User: What surface does this minibinder cover on its target, a DUF1858 domain-containing protein from Oscillospiraceae?

Target: MKYNSQTKLTDILAEYPWLPEELIKLDSRFKIVNTPIGKMMIKNATLADLSEKAGLSTDELLQKLREMVDRHNGI

Starting binder: MSKKEELKEKLEELEELIDDLEKYLEEKKDFEKRVKKRRKILEKGKLSPEGALKLFAGIIIDAILIWVNENYGDELKEVIKELKEERKKKKQ

The predicted pose of the binder on its target:
Amino acid sequence: MKYNSQTKLTDILAEYPWLPEELIKLDSRFKIVNTPIGKMMIKNATLADLSEKAGLSTDELLQKLREMVDRHNGI
Amino acid sequence: MSKKEELKEKLEELEELIDDLEKYLEEKKDFEKRVKKRRKILEKGKLSPEGALKLFAGIIIDAILIWVNENYGDELKEVIKELKEERKKKKQ
């Protein structure tokens, strides 16, 4: 996976358009992210920003993203 | 267009989200404490794969809401208040 700490969250969502619905299934509050206002509010947020607030490393975030992508692809 | 005006325009189009967003922002109390607690549970490795993924998702949306509150919180509270007042006037 070619992402790094400066990758925008919206770029990830654009590459995996199925991801918002999967996240909503896991926690329904993700519905706000899958709206025009949600996308506007996070448009400048990077993986580094998310890592800071979540208390998880960028590598941990990307490992989980790969896991979700692999699940979706039937691995 | 100001940050507040952009927020109002976009939130106005999705009236059903006004109440949801207000609720999510009010639940911000102890976001950081909740994130830390959930992260500790996740690190123990005792959850099923699906359970771990759900807990991870909860950490991520809390982190997103913290970030949103830091960058938009004051403006968003004003916009929500204004739109709710406008909603009441339309029903009268």

Model: A mostly helical one, with hydrophobic target residues such as Phe30, Met41 and Leu50 bordered by the charged Asp27, Arg29, Lys53 and Arg71. All structures and binding effects here are computed, not measured. Each round mutates the template, meaning the best design so far, and residues are the binder's unless assigned to the target.

User: How should a variant with tryptophan in place of Asp20 and Val35, proline in place of Tyr24 and alanine in place of Leu53 rank?

Model: Below the template in predicted binding. Trp35 adds a backbone hydrogen bond to target Ala54, but position 20 loses its salt bridge to target Lys31, and Ala53 cannot reach target Met68. Pro24 gives up the tyrosine's packing and may distort the second helix.

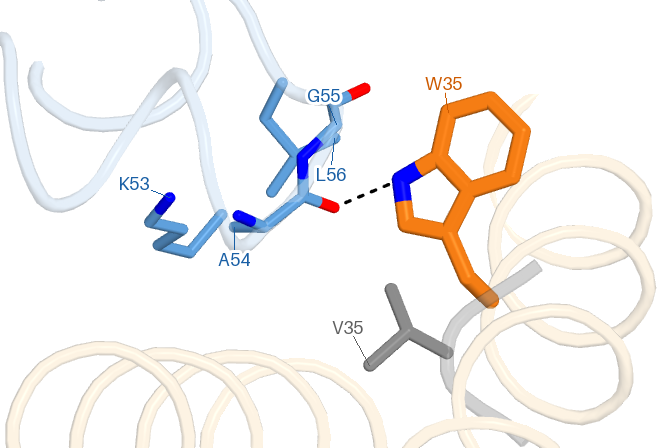
Tryptophan in place of Val35 near target Ala54 and Gly55, with the old side chain gray, the new orange and target residues blue. These views use one predicted model apiece and draw its polar contacts as dashes; the discussion ignores those that don't recur across predictions.

User: How is the favourability of binding affected by serine in place of Ala57, histidine in place of Gly58, methionine in place of Ile60 and glutamine in place of Leu65?

Model: It is predicted to fall. His58 and Gln65 hydrogen-bond to target Asp27 and Arg29, but position 60 loses target Phe30. The polar gains may not repay the disturbed hydrophobic packing.

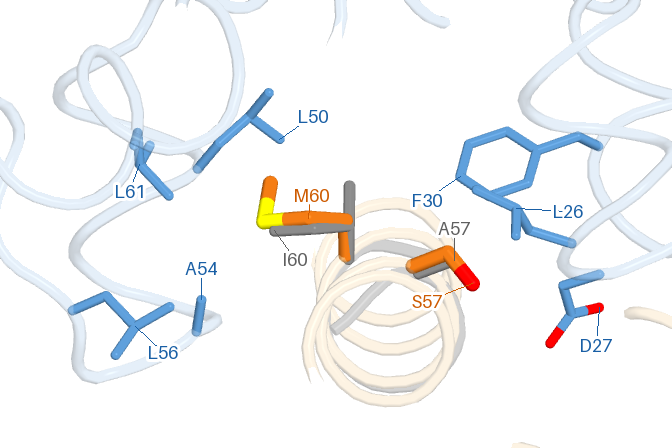
Methionine in place of Ile60 and serine in place of Ala57, near target Leu26, Phe30 and Leu50.

User: What follows from lysine in place of Leu7, serine in place of Phe56 and glutamate in place of Asp62?

Model: Modelled binding weakens. Glu62 keeps the salt bridge to target Arg29, but Lys7 leaves target Met40 and Met41, and Ser56 leaves target Leu56 and Leu61. Those nonpolar losses together may be responsible.

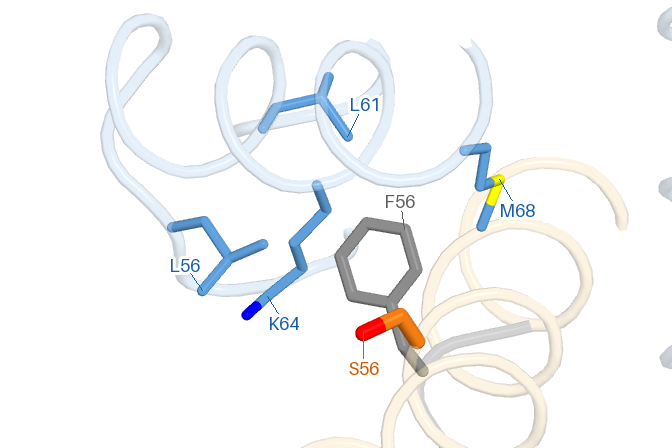
Serine in place of Phe56, near target Leu56, Leu61 and Lys64.

User: Up, down or flat: where does binding go with histidine in place of Leu14, leucine in place of Tyr24 and isoleucine in place of Val68?

Model: Up, by prediction, so this becomes the template. The larger Ile68 keeps target Met41 and adds target Ile42, while His14 and Leu24 only graze the surface. Glu27 and Arg34 gain salt bridges to target Arg29 and Asp27. No mutation can be credited alone.

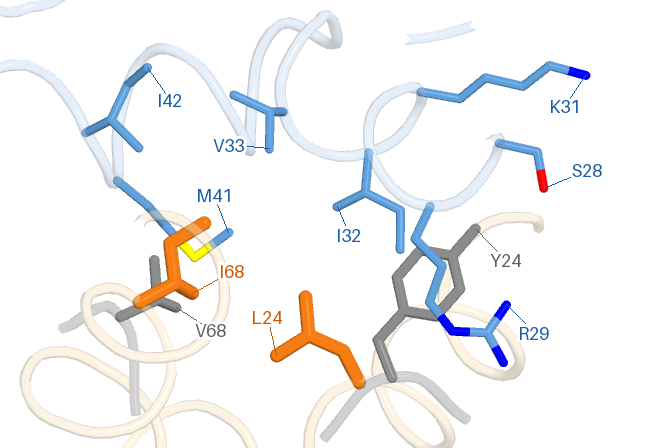
Isoleucine in place of Val68 and leucine in place of Tyr24, near target Ile32, Met41 and Ile42.

User: Would asparagine in place of Leu17, threonine in place of Glu27 and valine in place of Ile64 destabilise the complex?

Model: Yes, a large loss is expected. Asn17 brings a polar amide against target Ile37, and Thr27 trades the salt bridge with target Arg29 for a hydrogen bond. Both seem likelier causes than Val64, which stays on hydrophobic residues.

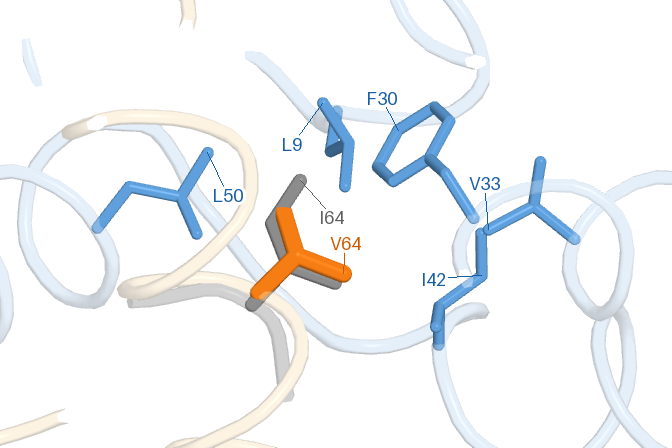
Valine in place of Ile64, near target Leu9, Phe30 and Leu50.

User: Where do isoleucine in place of Leu7, methionine in place of Phe31, lysine in place of Arg34 and asparagine in place of Asp62 put the design?

Model: Above the template in predicted binding, and all four carry forward. Neutral Asn62 removes a negative charge near target Asp27 and hydrogen-bonds to target Arg29, against which position 31 still rests. That relief may outweigh Ile7's looser packing and the salt bridge lost at position 34.

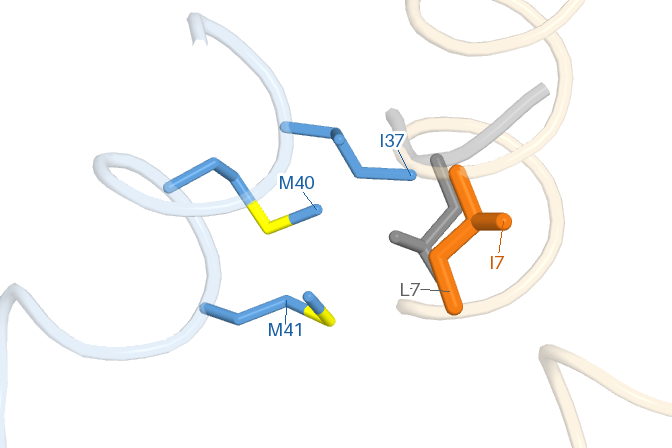
Isoleucine in place of Leu7, near target Ile37, Met40 and Met41.

User: How does favourability respond to valine in place of Leu17, isoleucine in place of Glu50 and aspartate in place of Leu65?

Model: Computed favourability drops sharply. The shorter Val17 loses target Ile32, and Ile50 cannot keep the salt bridge to target Arg71. Despite its complementary charge, Asp65 loses the leucine's contact with target Arg29.

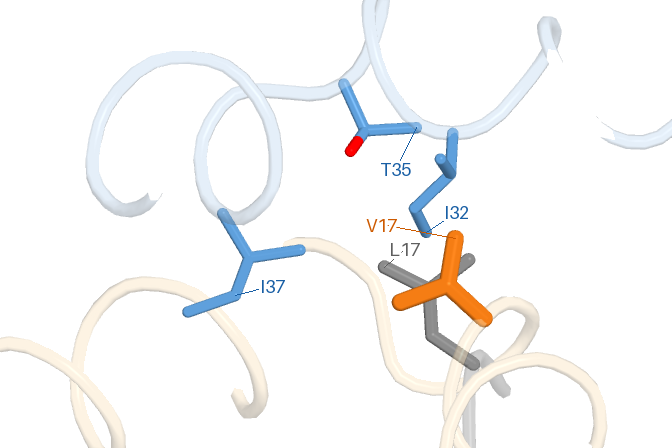
Valine in place of Leu17, near target Ile32 and Thr35.

User: What happens with arginine in place of Leu21, aspartate in place of Leu42 and Leu53, and glutamine in place of Leu65?

Model: Predicted binding becomes much weaker. Arg21 leaves target Ile32, while Asp53 pairs with target Arg71 but loses target Met68. That salt bridge and Gln65's hydrogen bond to target Arg29 apparently cannot replace the leucines' packing.

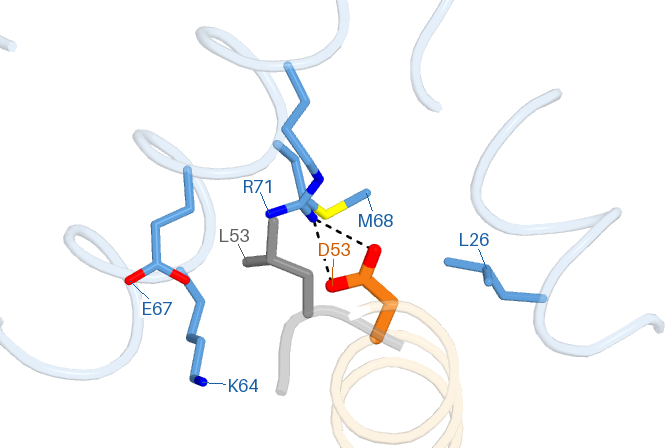
Aspartate in place of Leu53, near target Met68 and Arg71.

User: Up, down or flat for methionine in place of His14 and leucine in place of Phe56, Ile64 and Trp67?

Model: Down, in the prediction. Each leucine covers less: Leu56 keeps only target Lys64, Leu64 loses target Leu9 and Phe30, and Leu67 loses target Ala45. Shape probably matters as well as hydrophobicity.

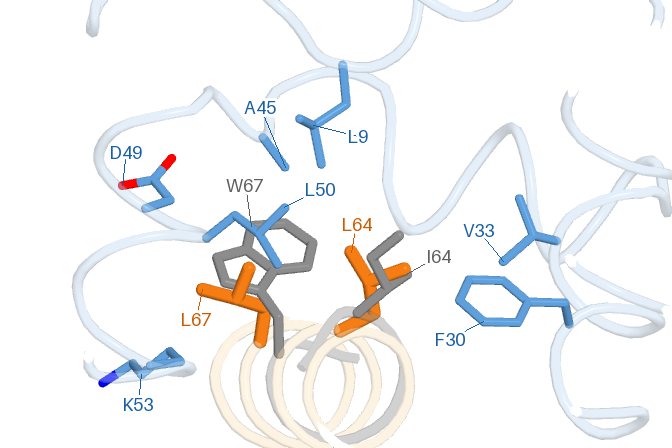
Leucine in place of Trp67 and Ile64, near target Phe30, Ala45 and Leu50.

User: Would phenylalanine in place of Leu24, aspartate in place of Leu53 and Glu70, and lysine in place of Ile64 destabilise the complex?

Model: Yes, severely, as modelled. Phe24 settles against target Ile32 and Asp70 keeps its salt bridge, but Asp53 again loses target Met68. Lys64 brings a charge among target Leu9, Val33 and Ile42, where shedding water is probably costly.

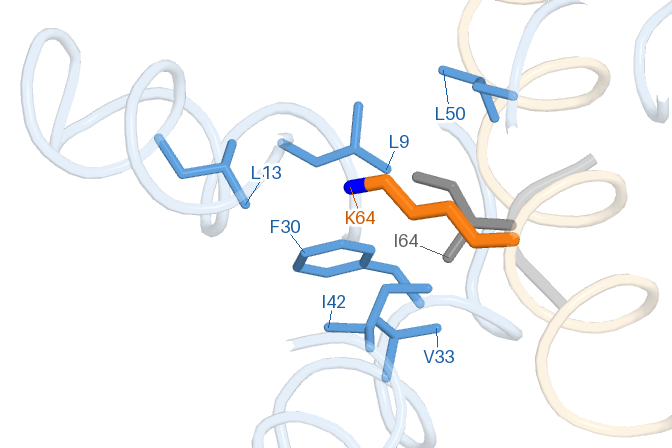
Lysine in place of Ile64, near target Leu9, Val33 and Ile42.

User: How does a round with serine in place of Ile7, isoleucine in place of Glu27, aspartate in place of Val35 and phenylalanine in place of Ile61 rank?

Model: Far below the template in predicted binding. The first three disengage, giving up the salt bridge to target Arg29 and contact with target Ala54. Phe61 shifts from target Leu23 and Asp27 towards target Arg29 and Ile32, perhaps because its ring fits poorly.

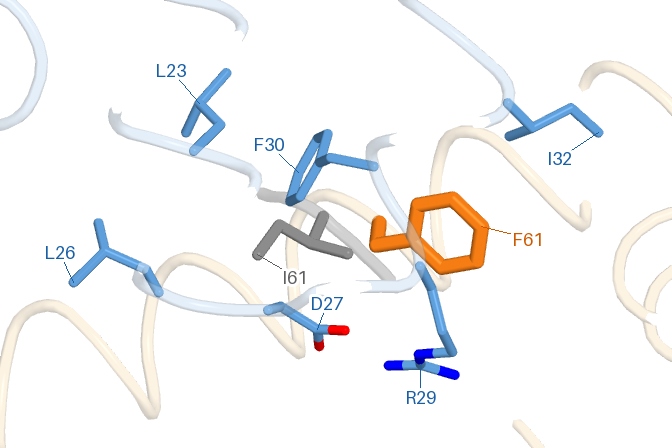
Phenylalanine in place of Ile61, near target Leu23, Phe30 and Ile32.

User: How is favourability affected by alanine in place of Glu6, arginine in place of Lys10 and Tyr72, and isoleucine in place of Phe56?

Model: It is predicted to fall steeply. Ala6 loses target Met40 and Lys43, Arg10 loses target Pro36 and Ile37, and Ile56 retains only target Lys64. Arg72's backbone hydrogen bond to target Met41 seems small compensation.

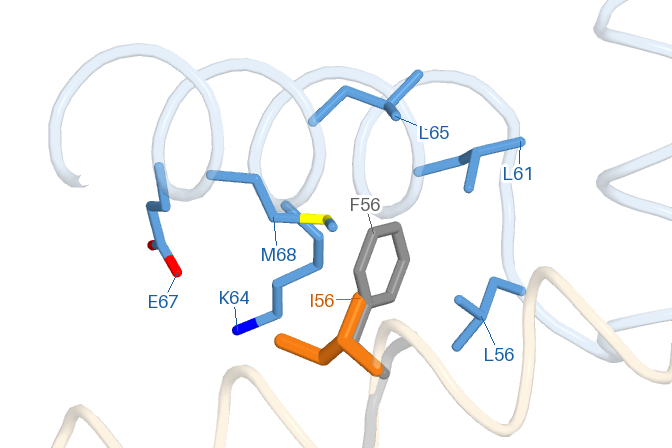
Isoleucine in place of Phe56, near target Leu61, Lys64 and Met68.

User: What comes of valine in place of Glu6 and Ile59, arginine in place of Glu50 and tyrosine in place of Glu70?

Model: Much weaker computed binding. Val59 still meets target Ala54, but the salt bridges to target Lys43, Arg71 and Lys53 all disappear, suggesting that this basic rim prefers acidic partners.

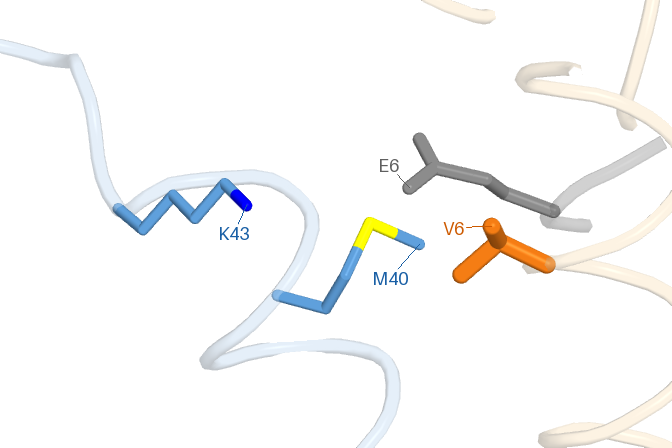
Valine in place of Glu6, near target Met40 and Lys43.

User: Up, down or flat with arginine in place of Lys10, methionine in place of Leu17 and Ile61, and leucine in place of Ala63?

Model: Far down, by prediction. Arg10 and Met17 keep their partners, Met61 loses target Leu23, and Leu63 adds target Leu50. Crowding at position 63 is possible, but the contacts do not explain so large a drop.

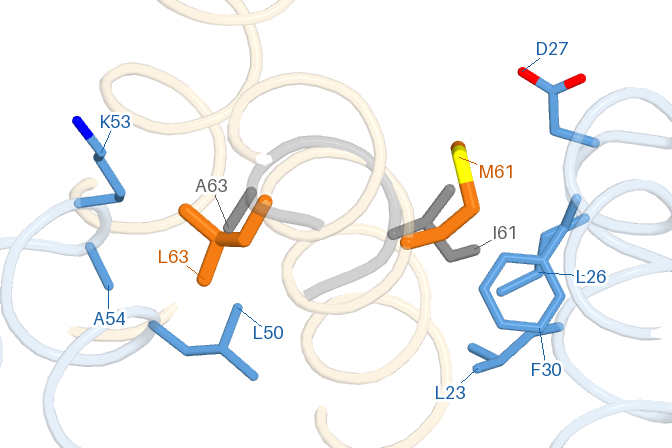
Methionine in place of Ile61 and leucine in place of Ala63, near target Leu23, Phe30 and Leu50.

User: Would alanine in place of Glu27 and leucine in place of Ile61, Ala63 and Ile64 destabilise the complex?

Model: Yes, it is expected to be far less stable. Ala27 loses the salt bridge to target Arg29, and Leu61 loses target Leu23. Leu63 and Leu64 add target Leu50 and Ile42, but extra contact need not mean a better fit.

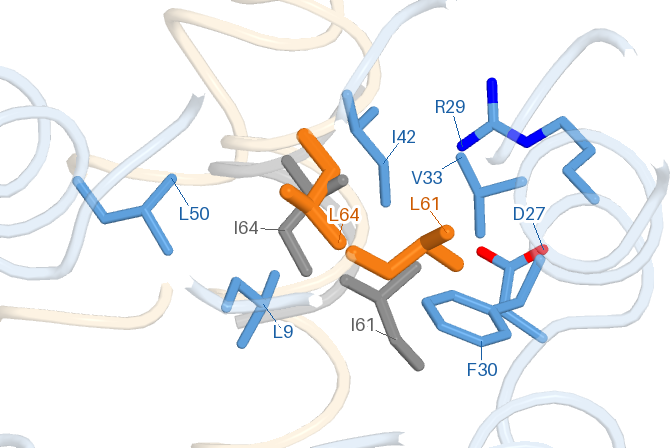
Leucine in place of Ile64 and Ile61, near target Leu9, Phe30 and Ile42.

User: How does a variant with glutamate in place of Lys23, serine in place of Phe56 and valine in place of Ile64 rank?

Model: About level in predicted binding, so the template stays. Val64 keeps the isoleucine's partners, Glu23 reaches target Arg29, and Ser56 retains only target Lys64. Either the ring is dispensable here or the other mutations offset its loss.

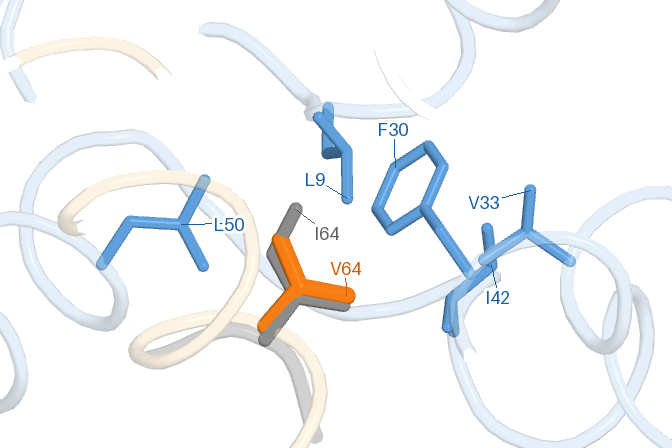
Valine in place of Ile64, near target Leu9, Phe30 and Leu50.

User: Which design is best overall?

Model: The one from round six, predicted to bind far better than the start. It carries His14, Leu24 and Ile68 from round four, plus Ile7, Met31, Lys34 and Asn62.

Final binder: MSKKEEIKEKLEEHEELIDDLEKLLEEKKDMEKKVKKRRKILEKGKLSPEGALKLFAGIIINAILIWINENYGDELKEVIKELKEERKKKKQ

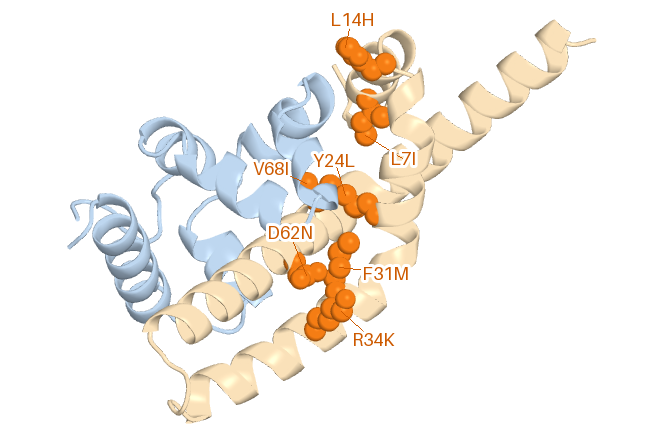
The final complex, with the target pale blue, the binder pale orange and side chains differing from the start as orange spheres.

User: What does this target want from a binder?

Model: With mutations always grouped, individual preferences are inferences. The predictions favor a hydrophobic face on the third helix: Leu53 against target Met68, Ile61 against target Leu23 and Phe30, a small residue at 63, isoleucine or valine at 64, and Ile68 against target Met41 and Ile42. Trp67 and Phe56 extend that face, though Phe56 may be replaceable, while Leu17 and Leu21 cover target Ile32.

At the rim, they favor glutamates at 6, 27, 50 and 70, facing target Lys43, Arg29, Arg71 and Lys53, and a neutral hydrogen-bonding residue at 62. They disfavor removing those salt bridges, putting charge at 53 or 64, reshaping Ile61 or enlarging Ala63.